# Minibinder replacements against a DUF4298 domain-containing protein

A phenylalanine lies near the middle of the site on this DUF4298 domain-containing protein, between a patch rich in tyrosine and leucine and a helical face that runs to the C-terminus. The structures and binding outcomes described here were all computed by a model, and none was measured experimentally.

Target sequence: MSIPERIKKIEKMEKILDEHNLRLGRLKKALDEFKQHQKEYSELKDYYLKGEYLRDVESFDKGEFPTDLKCGVLSEDAVFNLIGDNFNMAVEMLEVATAIIKAH

Starting minibinder, 77 residues: QNSSPPRRKLARLINLPPPVQERLERWGRAIRRDAARLQRILRTGRAEDPDNYREVVRLLEEMLENAYAIRREMAAQ

The predicted pose of the binder on its target:
Amino acid sequence: MSIPERIKKIEKMEKILDEHNLRLGRLKKALDEFKQHQKEYSELKDYYLKGEYLRDVESFDKGEFPTDLKCGVLSEDAVFNLIGDNFNMAVEMLEVATAIIKAH
Amino acid sequence: QNSSPPRRKLARLINLPPPVQERLERWGRAIRRDAARLQRILRTGRAEDPDNYREVVRLLEEMLENAYAIRREMAAQ
């Protein structure tokens, strides 16, 4: 392989290296932030499943809260969908981790 | 504008039949057991050992299979 061809290949490999490092850094930051909020997510999940959500929905239906209260958390879908989405994200993380390790 | 949410979605999560609950708990315990073993291998810093590498792959695949089983069971409810 000629020197010019070797230079072009080196430049291509350098670009791949830089691009992959950038993606790793972004993923690490997002993953760290997601991990930091795990305790708060668990608190929200318990609120939904362990009785407080239903009690607050009853109070909302009776008009016991201010009309300008932001309460999307009391909708049927918000926390229900979040619980499913959170589990599906864990599955995707396992799929990607398994693929990476198997290709190593 | 909030509306009164239907309780049917919550009821499906908290009123699972006992056999369904037992299967979900079994799959969850298996995942947690495998995760603990994986953490021990990684803490030793010996993932390059071929036996440890093979065990890491096996644990990941087993955890994934159990996670799929949980997802499949919940989708059927």

At the start, the binder's helix 1 and the loop before it covered the patch around target Tyr48, Leu49 and Phe80. Binder helix 3 ran along the target from Phe87 to Lys102. Every replacement was made in the binder, on the best design so far.

Mutant 1. Changing tyrosine 53 to leucine gave a mutant that outperformed the starting design in silico. The tyrosine, in helix 3, had hydrogen-bonded to the backbone of target Ile101. Leucine instead rested against target His104, while binder Leu60 lost its contact with Ile101. A compact nonpolar side chain may have fitted this end of the site more easily. The replacement was kept.

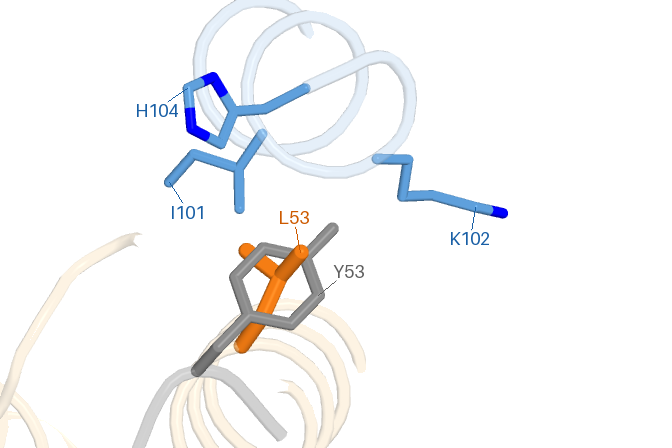
Binder tyrosine 53 (gray) to leucine (orange), with target Ile101, Lys102 and His104 in blue. Here and below, any dashes link polar atoms that lie close in one sampled model; the text goes by what most predictions agree on, which may be fewer bonds.

Mutant 2. Leucine 10 to methionine, together with glutamate 61 to isoleucine, was predicted to impair binding. Leu10 had sat among target Tyr48, Leu49, Tyr53 and Leu54, and Glu61 had formed a salt bridge with target Lys102. The mutant could not be placed reliably on the target, leaving no new contacts to interpret. Either replacement could have been responsible, and both were dropped.

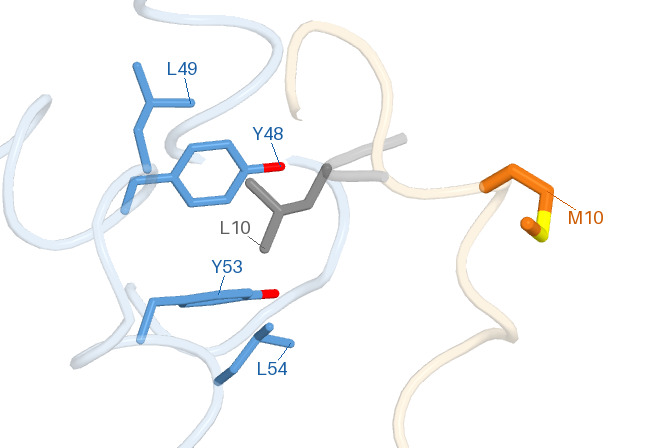
Leucine 10 to methionine, overlaid on the earlier design's pose, with target Tyr48, Leu49, Tyr53 and Leu54.

Mutant 3. Arginine 7 to histidine left predicted binding about the same. From the loop before helix 1, histidine preserved the hydrogen bond to target Tyr53 and the packing against target Tyr53, Leu54 and Val57. It gave up arginine's contact with target Glu76 and its hydrogen bond to the backbone of target Leu74, which suggested that these added little. Arg7 stayed.

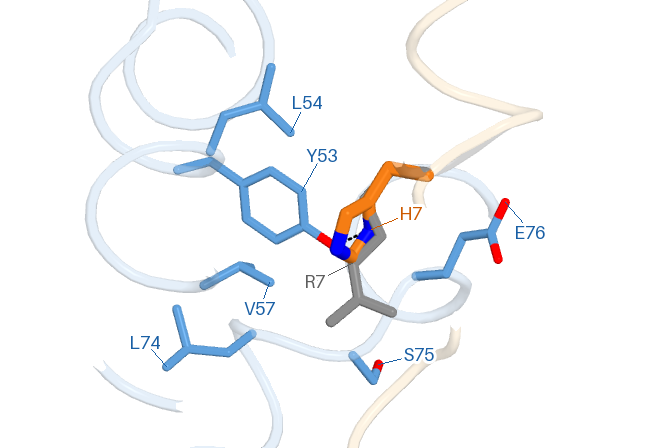
Arginine 7 to histidine, near target Tyr53, Leu54, Val57, Leu74 and Glu76.

Mutant 4. With proline 18 to glutamate and leucine 53 to arginine, the mutant scored roughly level with the best design so far. Position 18, in helix 2, had no lasting contact with the target in either form. Arg53 lay against target His104 as leucine had, perhaps using the nonpolar stem of its side chain. Neither replacement was carried forward.

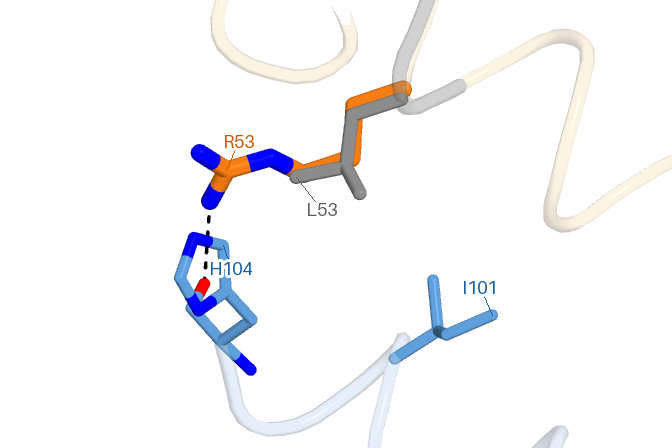
Leucine 53 to arginine, beside target Ile101 and His104.

Mutant 5. Leucine 60 to glutamine and arginine 71 to glutamine made no clear difference in silico. Gln60 kept leucine's contact with target Thr98 and also reached Leu94. Where Arg71 had only grazed target Phe87, Asn88 and Val91, Gln71 packed against Phe87 and Val91 and hydrogen-bonded to Asn88. The cost of taking polar amides out of water may have offset these added contacts. The pair was set aside.

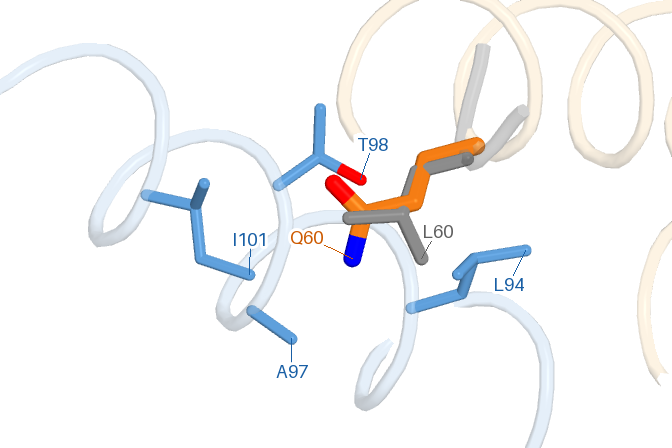
Leucine 60 to glutamine, facing target Leu94, Ala97, Thr98 and Ile101.

Mutant 6. Expected affinity was essentially unchanged by leucine 60 to asparagine. Both side chains met only target Thr98. Since a small polar residue could stand in for it, leucine was probably gaining little from the hydrophobic surface nearby. The best design so far retained Leu60.

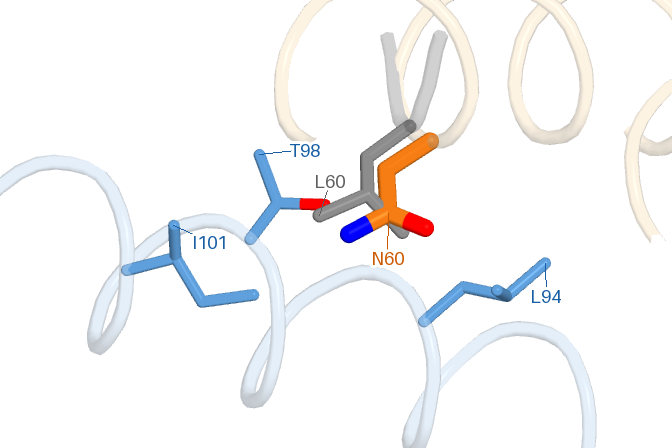
Leucine 60 to asparagine, with target Leu94, Thr98 and Ile101.

Mutant 7. The combination of leucine 10 to isoleucine and leucine 60 to methionine was expected to enhance affinity. Ile10 stayed against target Tyr48, Tyr53 and Leu54, though it missed Leu49 in this model. Met60 extended beyond target Thr98 to Leu94, Ala97 and Ile101, as a long, flexible side chain can along a helix. Binder Lys9 also gained packing with target Asp77, and binder Arg12 with target Phe80. Methionine's reach was a plausible explanation, but neither replacement was tested alone. Both were adopted.

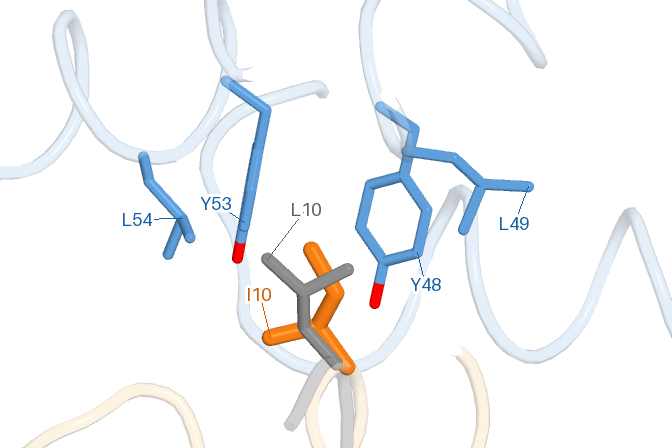
Leucine 10 to isoleucine, among target Tyr48, Leu49, Tyr53 and Leu54.

Mutant 8. Leucine 13 to phenylalanine scored below the best design so far. On helix 1, the ring met target Leu49 and Phe80 just as leucine had, while binder Lys9 lost its packing against target Asp77. The extra bulk found no new partner and may have nudged the helix out of position. Leu13 was retained.

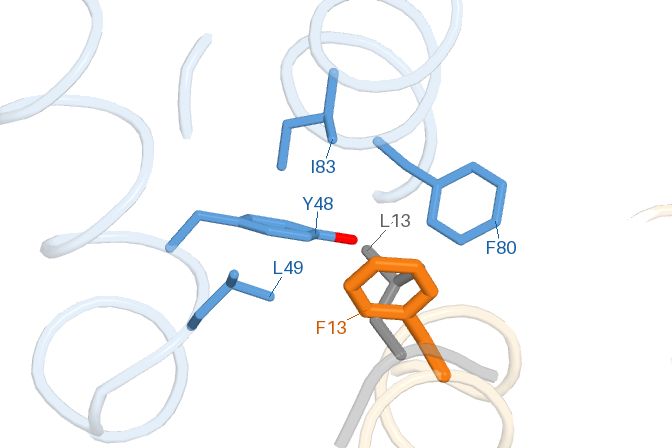
Leucine 13 to phenylalanine, with target Tyr48, Leu49, Phe80 and Ile83.

Mutant 9. A mutant carrying leucine 53 to tyrosine and leucine 64 to phenylalanine underperformed by a wide margin in silico. Leu53 had lightly touched target Ile101 and His104, and Leu64 had rested on target Leu94 and Glu95. No dependable bound arrangement emerged for the mutant. Tyrosine had already been the poorer option at position 53, and a ring at position 64 might have crowded the target helix, but their effects could not be separated. Both were discarded.

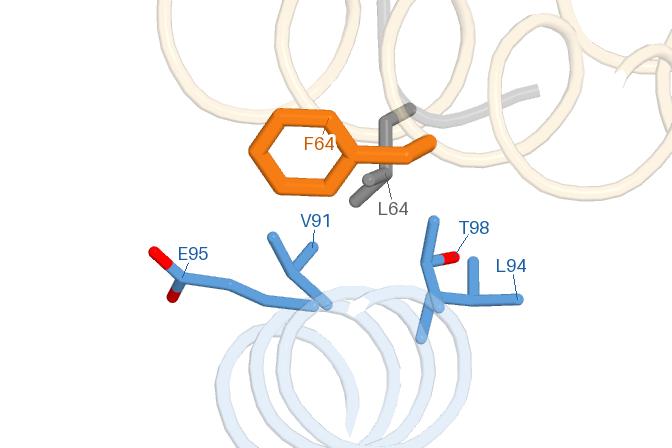
Leucine 64 to phenylalanine, with target Val91, Leu94, Glu95 and Thr98.

Mutant 10. Leucine 64 to valine, paired with arginine 71 to lysine, was expected to reduce affinity. Val64 still met target Leu94 and Glu95, but binder Met60 lost contact with Leu94. Lys71 skimmed target Phe87 and Asn88 without arginine's faint contact with Val91. Valine is shorter than leucine and less favorable in a helix, so it may have loosened the packing, although the lysine could also have contributed. Neither was kept.

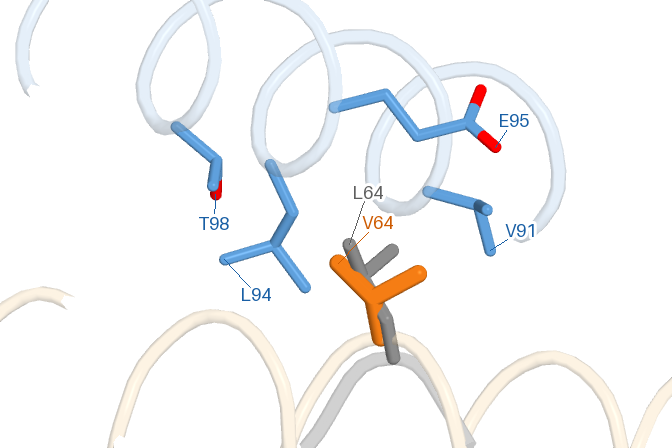
Leucine 64 to valine, opposite target Val91, Leu94, Glu95 and Thr98.

Mutant 11. Glutamate 61 to tyrosine performed about as well in silico as the best design so far. The salt bridge to target Lys102 gave way to a hydrogen bond, with packing against Thr98 and Lys102. Binder Val57 gained contact with target Ile101, but binder Arg7 lost target Leu54 and Val57, and binder Lys9 lost its packing against target Asp77. The gains and losses apparently balanced, and Glu61 remained.

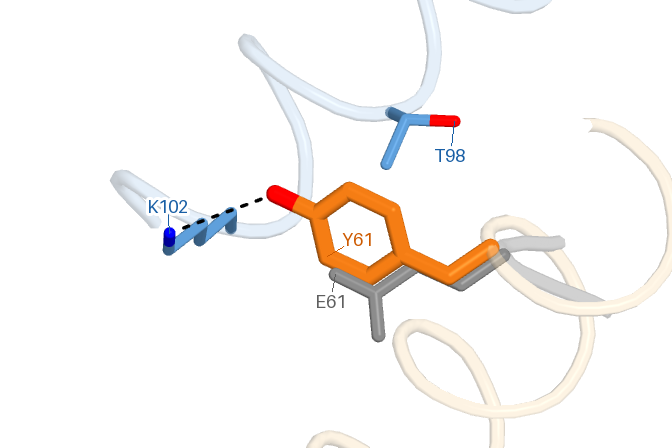
Glutamate 61 to tyrosine, beside target Thr98 and Lys102.

Mutant 12. Alanine 67 to arginine was predicted to impair binding severely. The alanine, on helix 3, had only just reached target Phe87 and Val91. With arginine, the model could not settle on a placement for the binder. A long, charged side chain was probably a poor match for these two hydrophobic residues, and it was rejected.

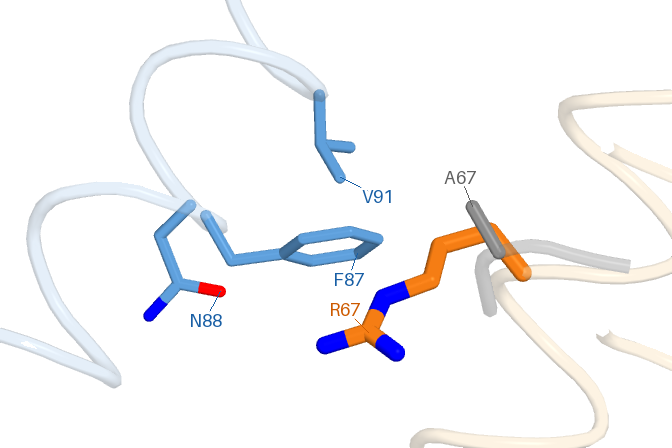
Alanine 67 to arginine, with target Phe87, Asn88 and Val91.

Mutant 13. Alanine 67 to leucine scored above the best design so far. Alanine's marginal contact with target Phe87 and Val91 became full packing, although binder Val56 drew back from target Ile101. Read alongside the arginine result, this suggested room for a larger side chain, provided it was nonpolar and of moderate length. Leu67 was carried forward.

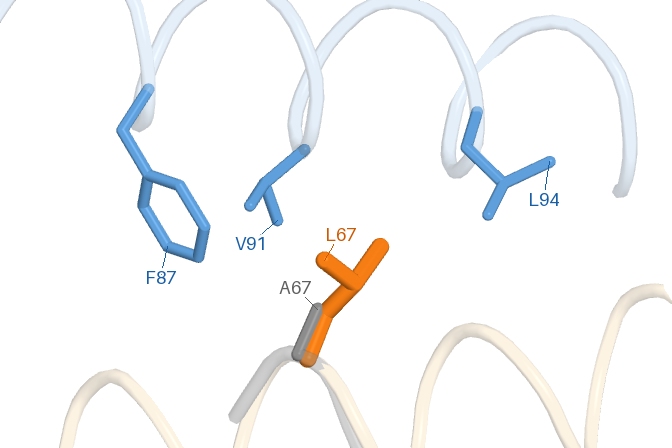
Alanine 67 to leucine, with target Phe87, Val91 and Leu94.

Mutant 14. Together, glutamate 61 to glutamine and arginine 71 to methionine underperformed in silico. Neutral Gln61 lost the salt bridge to target Lys102 and merely brushed Thr98 and Lys102. Met71 packed against target Phe87 and Val91 more fully than arginine had, but no longer touched Asn88. The lost charge pair may have outweighed that packing, since glutamine lacked the compensating contacts made by tyrosine in mutant 11. Neither replacement was isolated, and both were dropped.

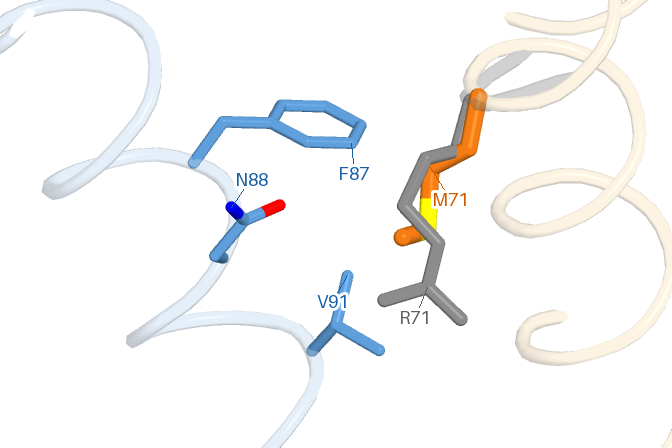
Arginine 71 to methionine, near target Phe87, Asn88 and Val91.

Mutant 15. Lysine 9 to valine with valine 57 to alanine scored far below the best design so far. Lys9 had lain against target Glu76, Asp77 and Phe80 and formed a salt bridge with Asp77, whereas Val9 reached only Phe80. Ala57 exchanged valine's packing against target Lys102 for glancing contact with Ile101 and Lys102. Binder Ile10 also lost a contact with target Leu49, while binder Pro6 gained one with target Glu76. Shorter side chains probably weakened both ends of the interface, in unknown proportions. Neither was retained.

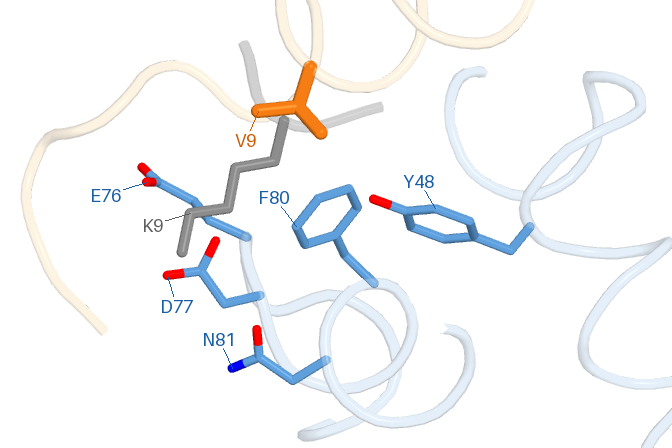
Lysine 9 to valine, with target Tyr48, Glu76, Asp77, Phe80 and Asn81.

Mutant 16. Asparagine 15 to glycine and valine 56 to leucine were jointly predicted to improve binding. Position 15, in the loop after helix 1, had no persistent target contact before or after. Val56 had grazed target Ile101, whereas Leu56 held no stable contact, and binder Leu53 regained its packing against target His104. The contacts at the replaced positions did not explain the gain, which may have been indirect. Both replacements were kept.

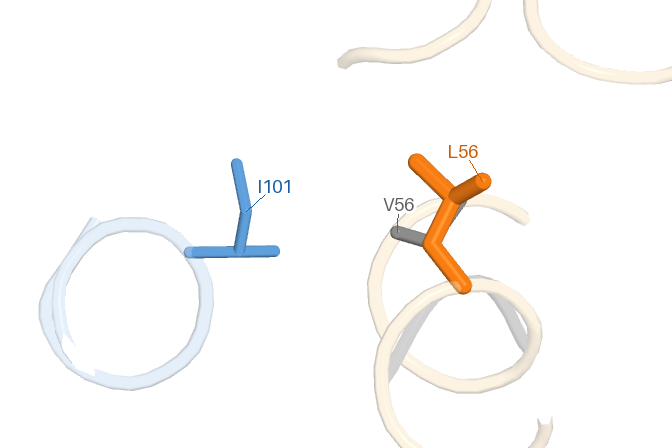
Valine 56 to leucine, with target Ile101.

Mutant 16 was the best design overall and far outperformed the starting design in silico. It carried leucine 10 to isoleucine, asparagine 15 to glycine, tyrosine 53 to leucine, valine 56 to leucine, leucine 60 to methionine and alanine 67 to leucine. Its interface was predicted with confidence.

Final sequence: QNSSPPRRKIARLIGLPPPVQERLERWGRAIRRDAARLQRILRTGRAEDPDNLRELVRLMEEMLENLYAIRREMAAQ

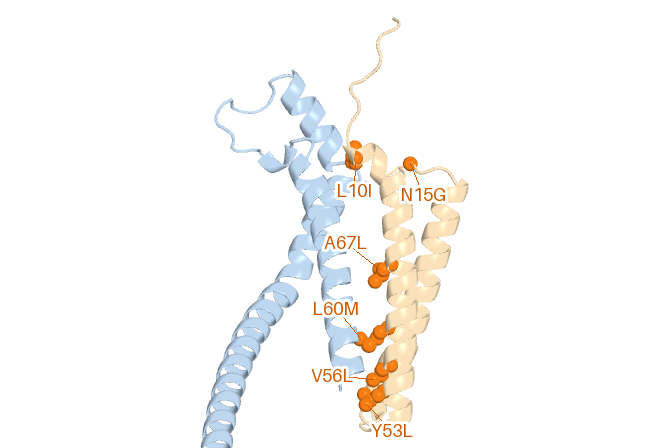
The final complex, with the target in pale blue, the binder in pale orange and the side chains that differ from the start as orange spheres.

The predictions favored a stripe of flexible, nonpolar side chains along binder helix 3. Leu67 covered target Phe87 and Val91, Leu64 met target Leu94 and Glu95, Met60 spanned target Leu94 to Ile101, and Leu53 reached target His104. The evidence was clearest for Leu53 and Leu67, each introduced alone. Binder Tyr68 and Ile70, never varied, added packing around target Phe87, Val91 and Glu95. On helix 1, the preferred design set aliphatic Ile10 and Leu13 against the patch around target Tyr48, Leu49 and Phe80.

The models also favored complementary charge at each end, with binder Lys9 opposite target Asp77 and binder Glu61 opposite target Lys102, although a hydrogen-bonding tyrosine served about as well at position 61. They argued against arginine at position 67 and phenylalanine at position 13. Less certainly, because the replacements came in pairs, they disfavored a ring or a shorter side chain at position 64, shortening positions 9 and 57, and removing either salt bridge without supplying contacts in its place.